Reading the interface of a minibinder for a thioester dehydrase family protein

Our target is a thioester dehydrase family protein from Terasakiella, possibly one domain of it. The starting design is a 67-residue minibinder with three helices and a short strand. Every structure and every change in binding here comes from prediction, not experiment.

Target sequence: MWKESKQEPDILAERHQGTLIELDLCPQSDLFQFQGHFPEQPILPGVGQLDWAVRFATDRFSLTQTIAEISQLKFRDLMLPEVQITLKLDLQKEKNRVVFSYTSGEKTFSSGIIKLSDQ

Starting binder: QPYPPAEYAFGFPAAKKLKYKFLKKLLRYYREMLRLGAREGKSKEEVREWWRKKLAELLAEMEADEQ

Computed backbone of the complex, before any changes:
């Protein structure tokens, strides 16, 4: 076993305002997602960013609905180890969706829309 | 600045929409890759090759579905 790899980022802070949740995350350098992916520059693969967004949204909003699709998925900048980021999760109940983005200040690393299915 | 190849940066070619049937497989394969990385006897290269193959299979399914 190449060892007990951490698969979740450190959560440094969490804020809730209505249906908006913000998680300050640090993707620590010993995460499994950074191992073996790139010769000279570890980056968080987009599927890993999506996996975390889906997991956190499901958990924090206690979603019982399945996901119908992910739409408007965009990757604008690389997420690097040890760089603090904020995952923003916006539950828009009227539109049956969660909008997510990974940001740092004015910089957006990635974003997308988790469209929920009807119950 | 150029991004790394799409299959590494995204883990999947850039897609504007990802239907549930493909999302479900994508996340299942990804989570299985994470479990393989934690299991005995698997090298990083073996896990990466397994993942690359699964991702290629999924990409082919998505392309066929666009027909």
């Amino acid at each position: 076993m190449w060892k007990e790899s951490k698969q979740e980022p450190d959560i440094l802070a969490e804020r809730h305002q209505g249906t908006l949740i913000e998680l300050d995350l640090c993707p620590q350098s010993d995460l499994f997602q950074f191992q073996g992916h790139f010769p000279e520059q570890p980056i968080l693969p987009g599927v890993g960013q999506l996996d975390w967004a889906v997991r956190f949204a499901t958990d924090r909003f206690s979603l019982t609905q399945t996901i119908a699709e992910i739409s408007q998925l965009k990757f604008r900048d690389l997420m690097l180890p040890e760089v603090q980021i904020t995952l923003k999760l916006d539950l828009q109940k009227e539109k049956n969706r969660v909008v997510f983005s990974y940001t740092s200040g004015e910089k957006t690393f990635s974003s997308g829309i988790i469209k929920l299915s009807d119950q | 600045q150029p991004y790394p190849p799409a299959e590494y940066a995204f883990g999947f070619p850039a897609a504007k929409k990802l239907k549930y049937k493909f999302l479900k497989k994508l996340l299942r394969y990804y989570r299985e890759m994470l479990r393989l990385g934690a299991r005995e006897g698997k090298s990083k290269e073996e896990v990466r090759e397994w993942w690359r193959k699964k991702l290629a299979e999924l990409l082919a399914e998505m392309e066929a579905d666009e027909q």

The binder's K16, L18 and Y20 make backbone hydrogen bonds with target Q72, I70 and A68, pairing strand against strand. Its second helix lays L23, L26, L27 and Y30 over the target helix bearing V47, L50 and D51, and its third helix reaches target W2. Each step makes one or more swaps in the binder and is compared with the reference, the best design so far.

In the first step, F10D+R48I is predicted to weaken binding, so the start remains the reference. Binder F10 rests on target G46 and F75, whereas the aspartate lies against H37. Binder R48 donates a hydrogen bond to the backbone of target G36, which isoleucine's side chain cannot do. Either a charge near a nonpolar patch or the missing bond could be the cost.

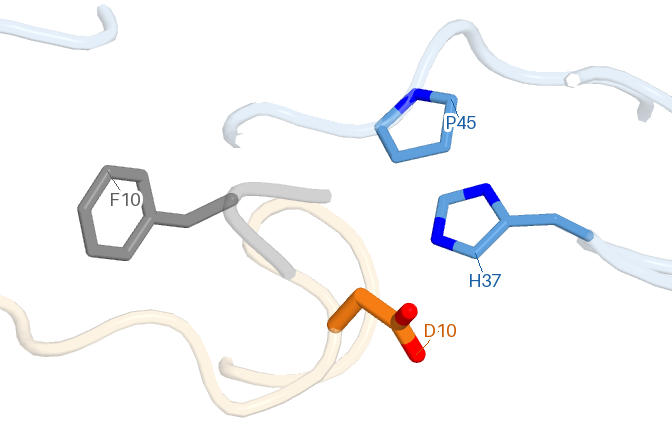
F10D beside target H37 and P45, with the old side chain gray, the new one orange and target residues blue. The close-ups each come from a single predicted structure, whose polar contacts are dashed; the text follows the consensus of the predictions, so the two can differ.

Under Y8R+V47H, predicted affinity holds steady, and the reference stands. In the first helix, Y8 only grazes the target, while R8 forms a salt bridge with target E40. In the third, binder residue 47 trades target W2 for F32. Salt bridges compete with water, which may explain why this one brings no net gain.

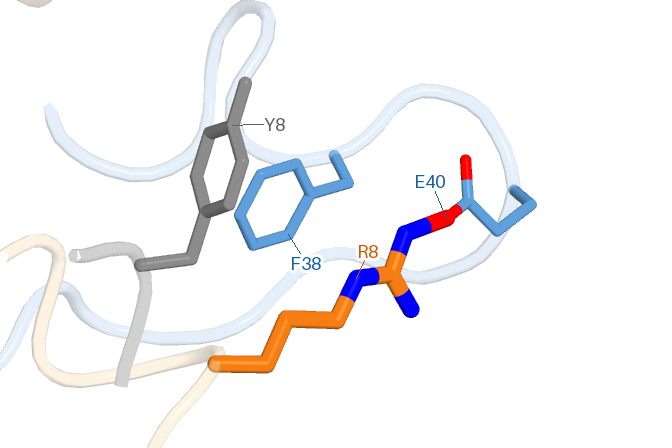
Y8R with target F38 and E40.

Evaluating F10P+K17E+L18T suggests far poorer predicted binding, and the swaps are dropped. The variant cannot be placed reliably, so we reason from the old contacts. Proline removes a backbone NH and the ring that meets target F75. Glutamate replaces a lysine lying against target E69, inviting repulsion. Threonine makes the pairing strand less hydrophobic. Any of these could contribute.

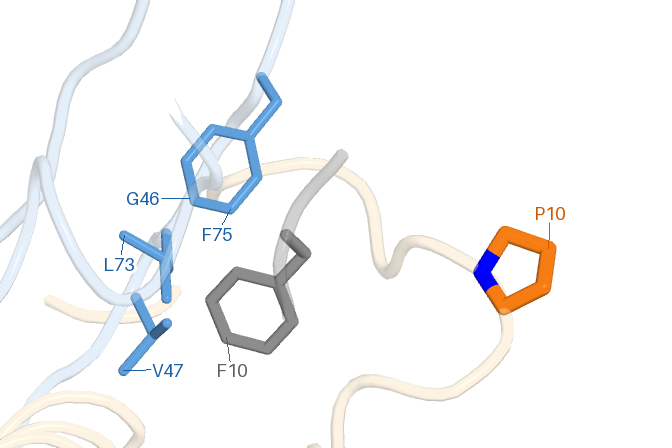
F10P laid onto the earlier pose, with target G46, V47, L73 and F75.

Next the binder is changed by R31F. What follows for predicted binding is enhancement, and this becomes the reference. R31, in the second helix, forms a salt bridge with target D51 but also sits near the like charge of R55. Phenylalanine instead settles against target Q7 and F32. The pose shifts, and binder K16 adds a backbone bond to target L73. This lone swap earns the credit, probably by exchanging mixed electrostatics for aromatic packing.

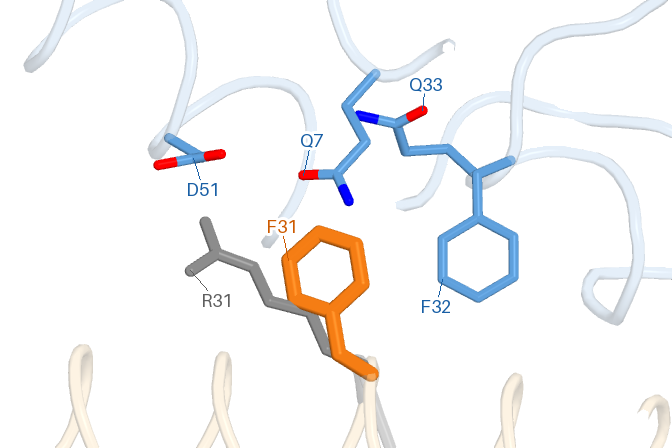
R31F with target Q7, F32, Q33 and D51.

A38V leaves predicted binding about the same and is not kept. Late in the second helix, alanine touches target W2, and valine extends to K3, E4 and F32 as well. A broader footprint need not be a better one, and the contacts do not tell us why it fails to pay here.

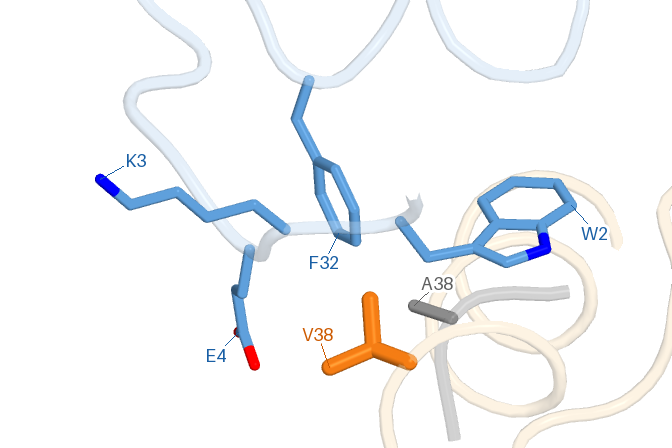
A38V with target W2, K3, E4 and F32.

Under F10N+L18I+L27R, predicted affinity goes up, and all three enter the reference. N10 stays against target F75 without the charge aspartate carried, and I18 preserves the backbone bond to target I70. L27 leans on target V47 and D51, whereas R27 forms a salt bridge with D51 and a hydrogen bond to Q7, though R55 is close. Giving D51 a charged partner again is a plausible source of the gain, but no swap is isolated.

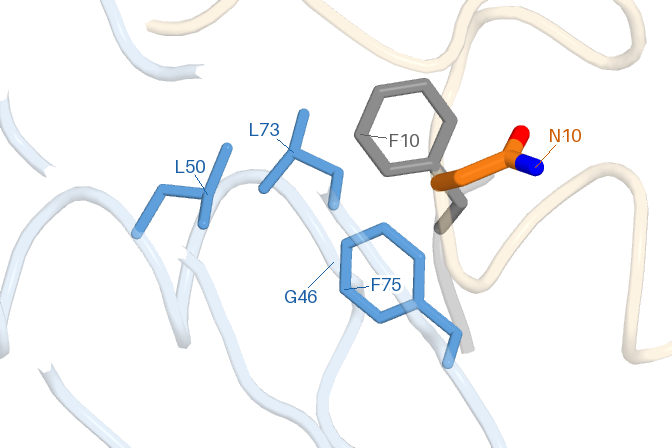
F10N with target G46, L50, L73 and F75.

Evaluating Y8F+R27N+L34W points to poorer predicted binding, so none is retained. F8 only brushes target H37 and F38, where tyrosine sits firmly. N27, short and neutral, gives up target D51 and Q7. At 34, leucine meets target F32 and G36, while tryptophan spans W2, F32 and Q35 and hydrogen-bonds to Q35. These additions apparently fail to offset the losses.

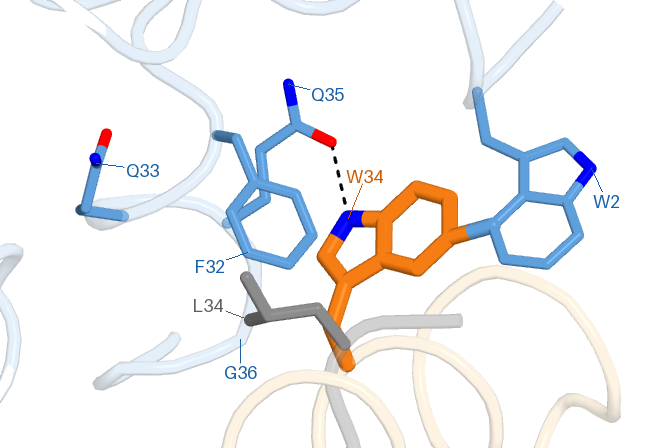
L34W with target W2, F32, Q33, Q35 and G36.

The binder is now changed by Y20L+L34Q+R35V. The predicted result is impaired binding, and the reference holds. L20 keeps the backbone bond to target A68 but loses the ring's contact with V54 and I67. Q34 hydrogen-bonds to the backbone of target F32, while V35 abandons the arginine's salt bridge with target E4 and its contact with F32. The new polar bond may not repay what is surrendered on either side.

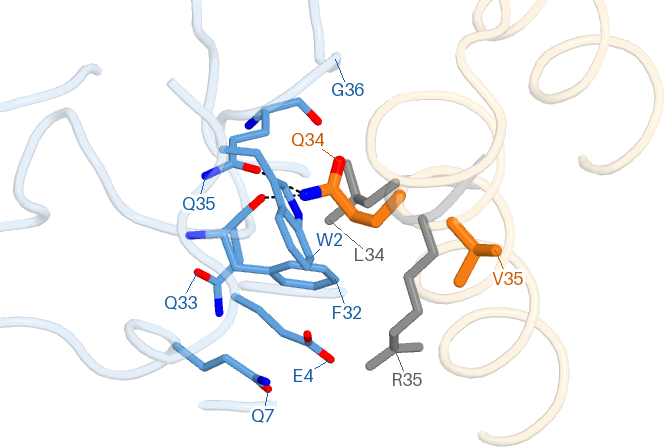
L34Q and R35V with target W2, E4, Q7, F32, Q33, Q35 and G36.

Y3F+R27T+Y30H is predicted to weaken binding and is set aside. In the binder's opening loop, Y3 lies on target F38, but F3 finds no stable partner. T27 loses the salt bridge to target D51. H30 still meets target H37, P45 and V47, but lacks the tyrosine's hydrogen bond to the backbone of Q33. Both replacements of R27 accompany a decline, which supports its value without proving it.

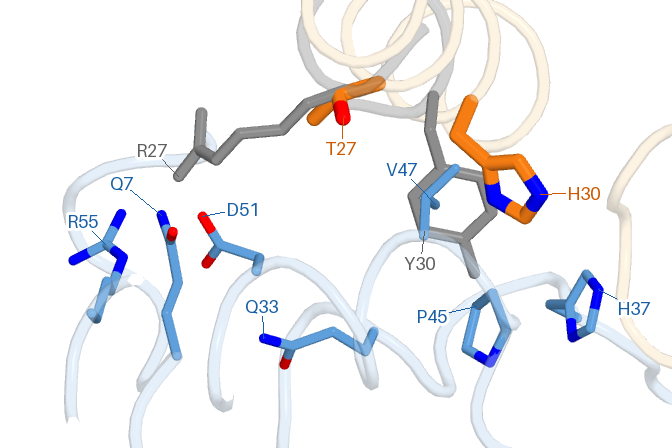
Y30H and R27T with target Q7, Q33, H37, P45, V47, D51 and R55.

Under L23I+L34H+K44E, predicted affinity goes down, leaving the reference in place. I23 meets target L50 and I70 just as leucine does. H34 keeps target F32 but lets go of G36. Binder K44 lies along target P39 and forms a salt bridge with E40, whereas E44 disengages. Reversing the charge beside an acidic residue is a likely contributor.

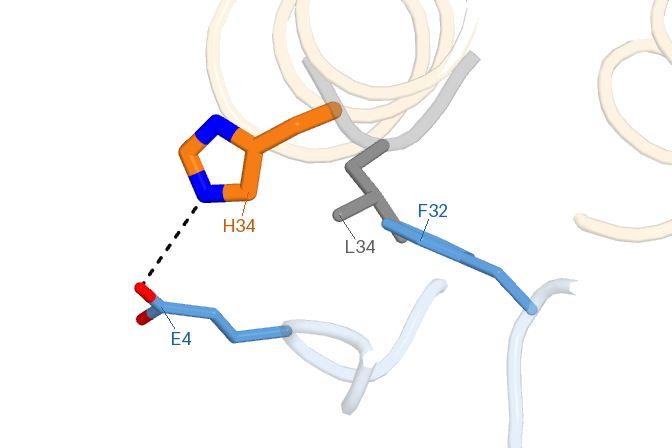
L34H with target E4 and F32.

Evaluating Y3W+G37A suggests poorer predicted binding, and the pair is discarded. The larger ring at 3 leaves target F38 for Q41, I43 and L78. Binder residue 37, in the second helix, scarcely reaches the target as either glycine or alanine. The contacts offer no clear explanation.

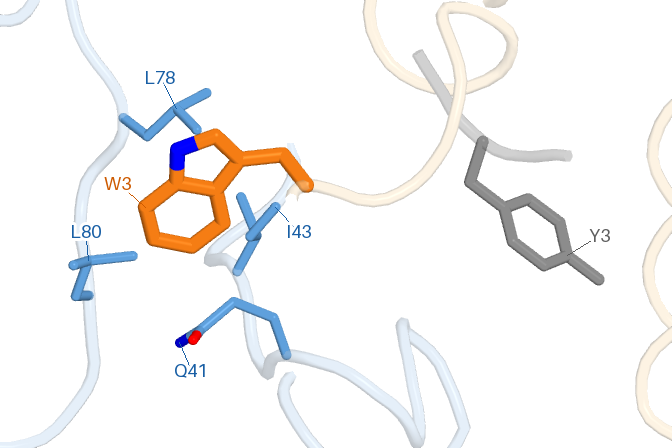
Y3W with target Q41, I43, L78 and L80.

Then the binder is changed by K17E+F31Q. What follows is a large impairment of predicted binding, and neither swap stays. No trustworthy pose emerges. In the reference, K17 lies against target S71, and F31 against Q7, F32 and Q33. Glutamine removes the ring that helped earlier, and glutamate puts negative charge near target E69. Both variants containing K17E fare very poorly, although it is never tried alone.

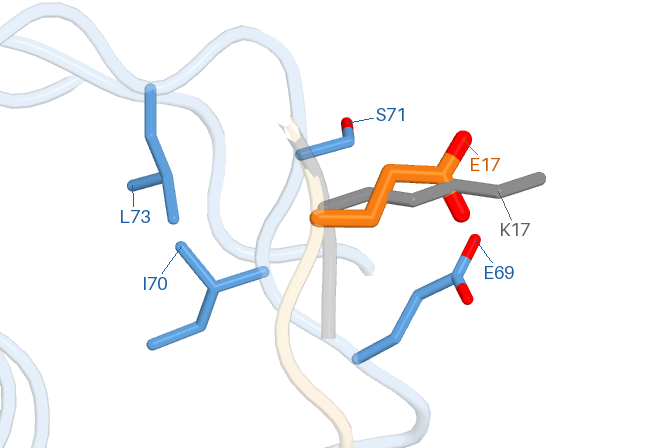
K17E with target E69, I70, S71 and L73.

Y8L+L34V is predicted to strengthen binding, giving a new reference. Like the tyrosine, L8 rests on target F38, and its backbone now hydrogen-bonds to H37. V34 keeps target F32 while releasing G36. Nearby, binder Y30 gains contact with target F32 and a hydrogen bond to its backbone. Smaller nonpolar side chains may let this region seat better, though we cannot divide the credit.

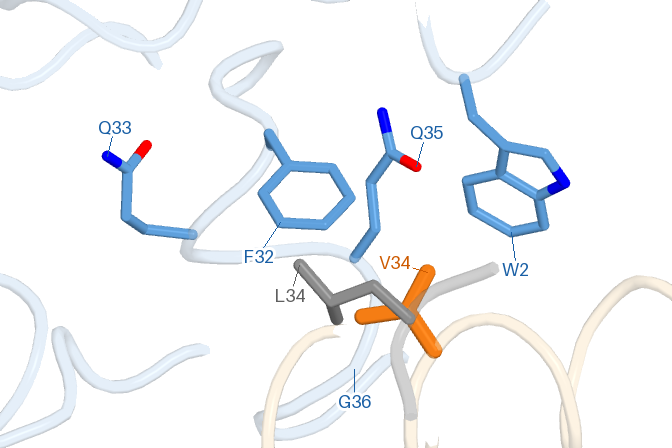
L34V with target W2, F32, Q33, Q35 and G36.

Under L26F+R39S, predicted affinity falls sharply, and we keep the reference. F26 sits on target V47 as leucine does, while S39 nearly loses the arginine's contact with target W2. Elsewhere, binder L8 gives up target H37 and F38, and Y30 loses its bond to the F32 backbone. A bulky ring in the middle of the interface may disturb its neighbours, but the serine could also be responsible.

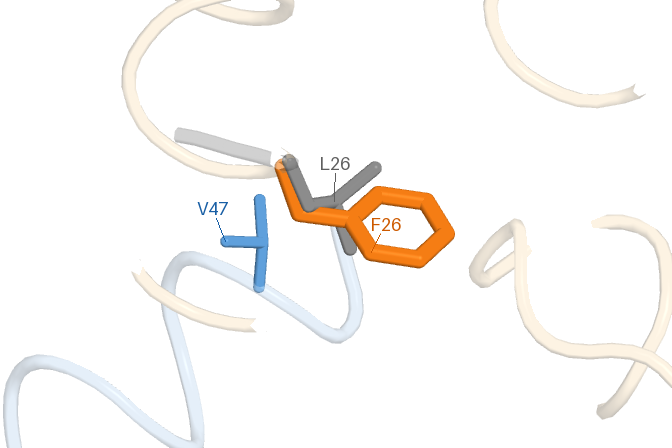
L26F with target V47.

Evaluating Y20F+R48Q suggests better predicted binding, and both join the reference. F20 retains target I67 and the backbone bond to A68, though not V54. Q48 stays on target F38 without the arginine's hydrogen bond to Q41. Meanwhile binder K44 and V47 come onto target F38, and the latter onto P39 too. Since the swapped residues themselves lose contacts, the gain may come from the third helix settling against this target loop.

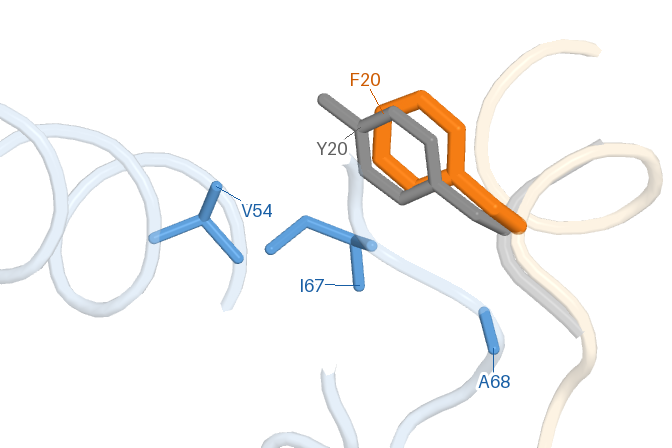
Y20F with target V54, I67 and A68.

The binder is changed by A9N+K19S+F20Y. The predicted consequence is severely impaired binding, and the swaps are rejected. Residue 9 moves from target L78 to F75, residue 19 remains marginal, and Y20 makes the same contacts as F20. The pose shifts, pulling binder P2 off target Q41 and Y3 off I43 and L78. Earlier references tolerate Y20, so a polar residue at 9 is a reasonable, unproven suspect.

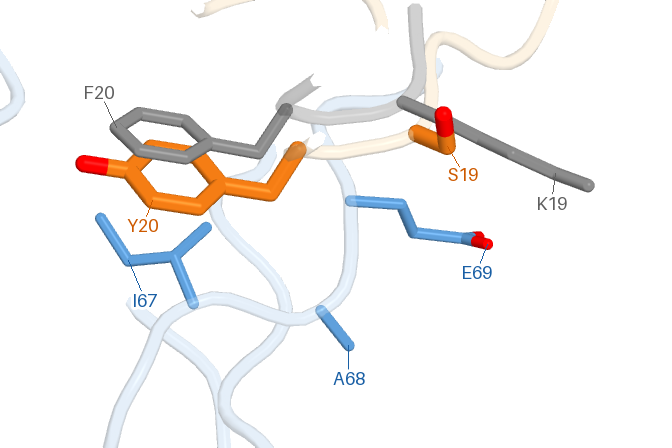
F20Y and K19S with target I67, A68 and E69.

The best design overall carries Y8L+F10N+L18I+Y20F+L27R+R31F+L34V+R48Q. It is predicted to bind far better than the start, with a confidently modelled interface.

Final binder: QPYPPAELANGFPAAKKIKFKFLKKLRRYYFEMVRLGAREGKSKEEVQEWWRKKLAELLAEMEADEQ

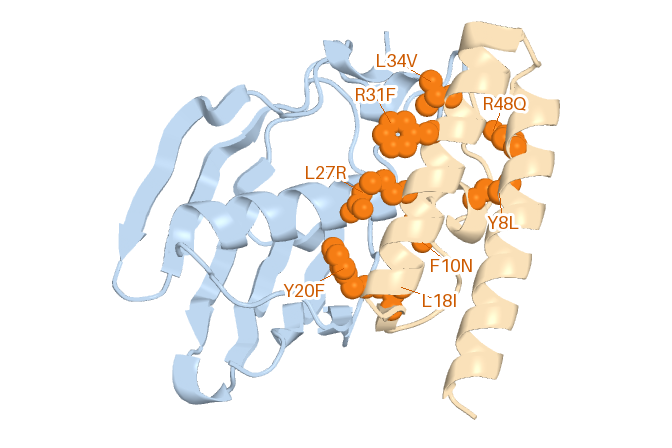
The final complex, with the target pale blue, the binder pale orange and side chains that differ from the start as orange spheres.

What does this target want? The predictions favor backbone pairing from binder residues 16 to 20 along target A68 to L73, with lysine at 17 and a ring at 20 against target I67. In the second helix, they favor leucines at 23 and 26 over target L50 and V47, arginine at 27 for target D51, and tyrosine at 30 to bond with the backbone around target F32 to G36. Target F32 suits phenylalanine at binder 31, the one gain traced to a single swap, and a compact nonpolar residue at 34. Target H37 and F38 are embraced by binder L8 and the third helix, including K44, Q48 and W51, while binder Y3, A9, N10 and F12 cover the patch around target I43, F75 and L78.

The predictions disfavor acidic residues at binder positions 10, 17 and 44, proline at 10, short neutral replacements for R27, polar residues at 9 and 31, and extra bulk at 3, 26 or 34. All these warnings come from combined swaps, so each remains an inference.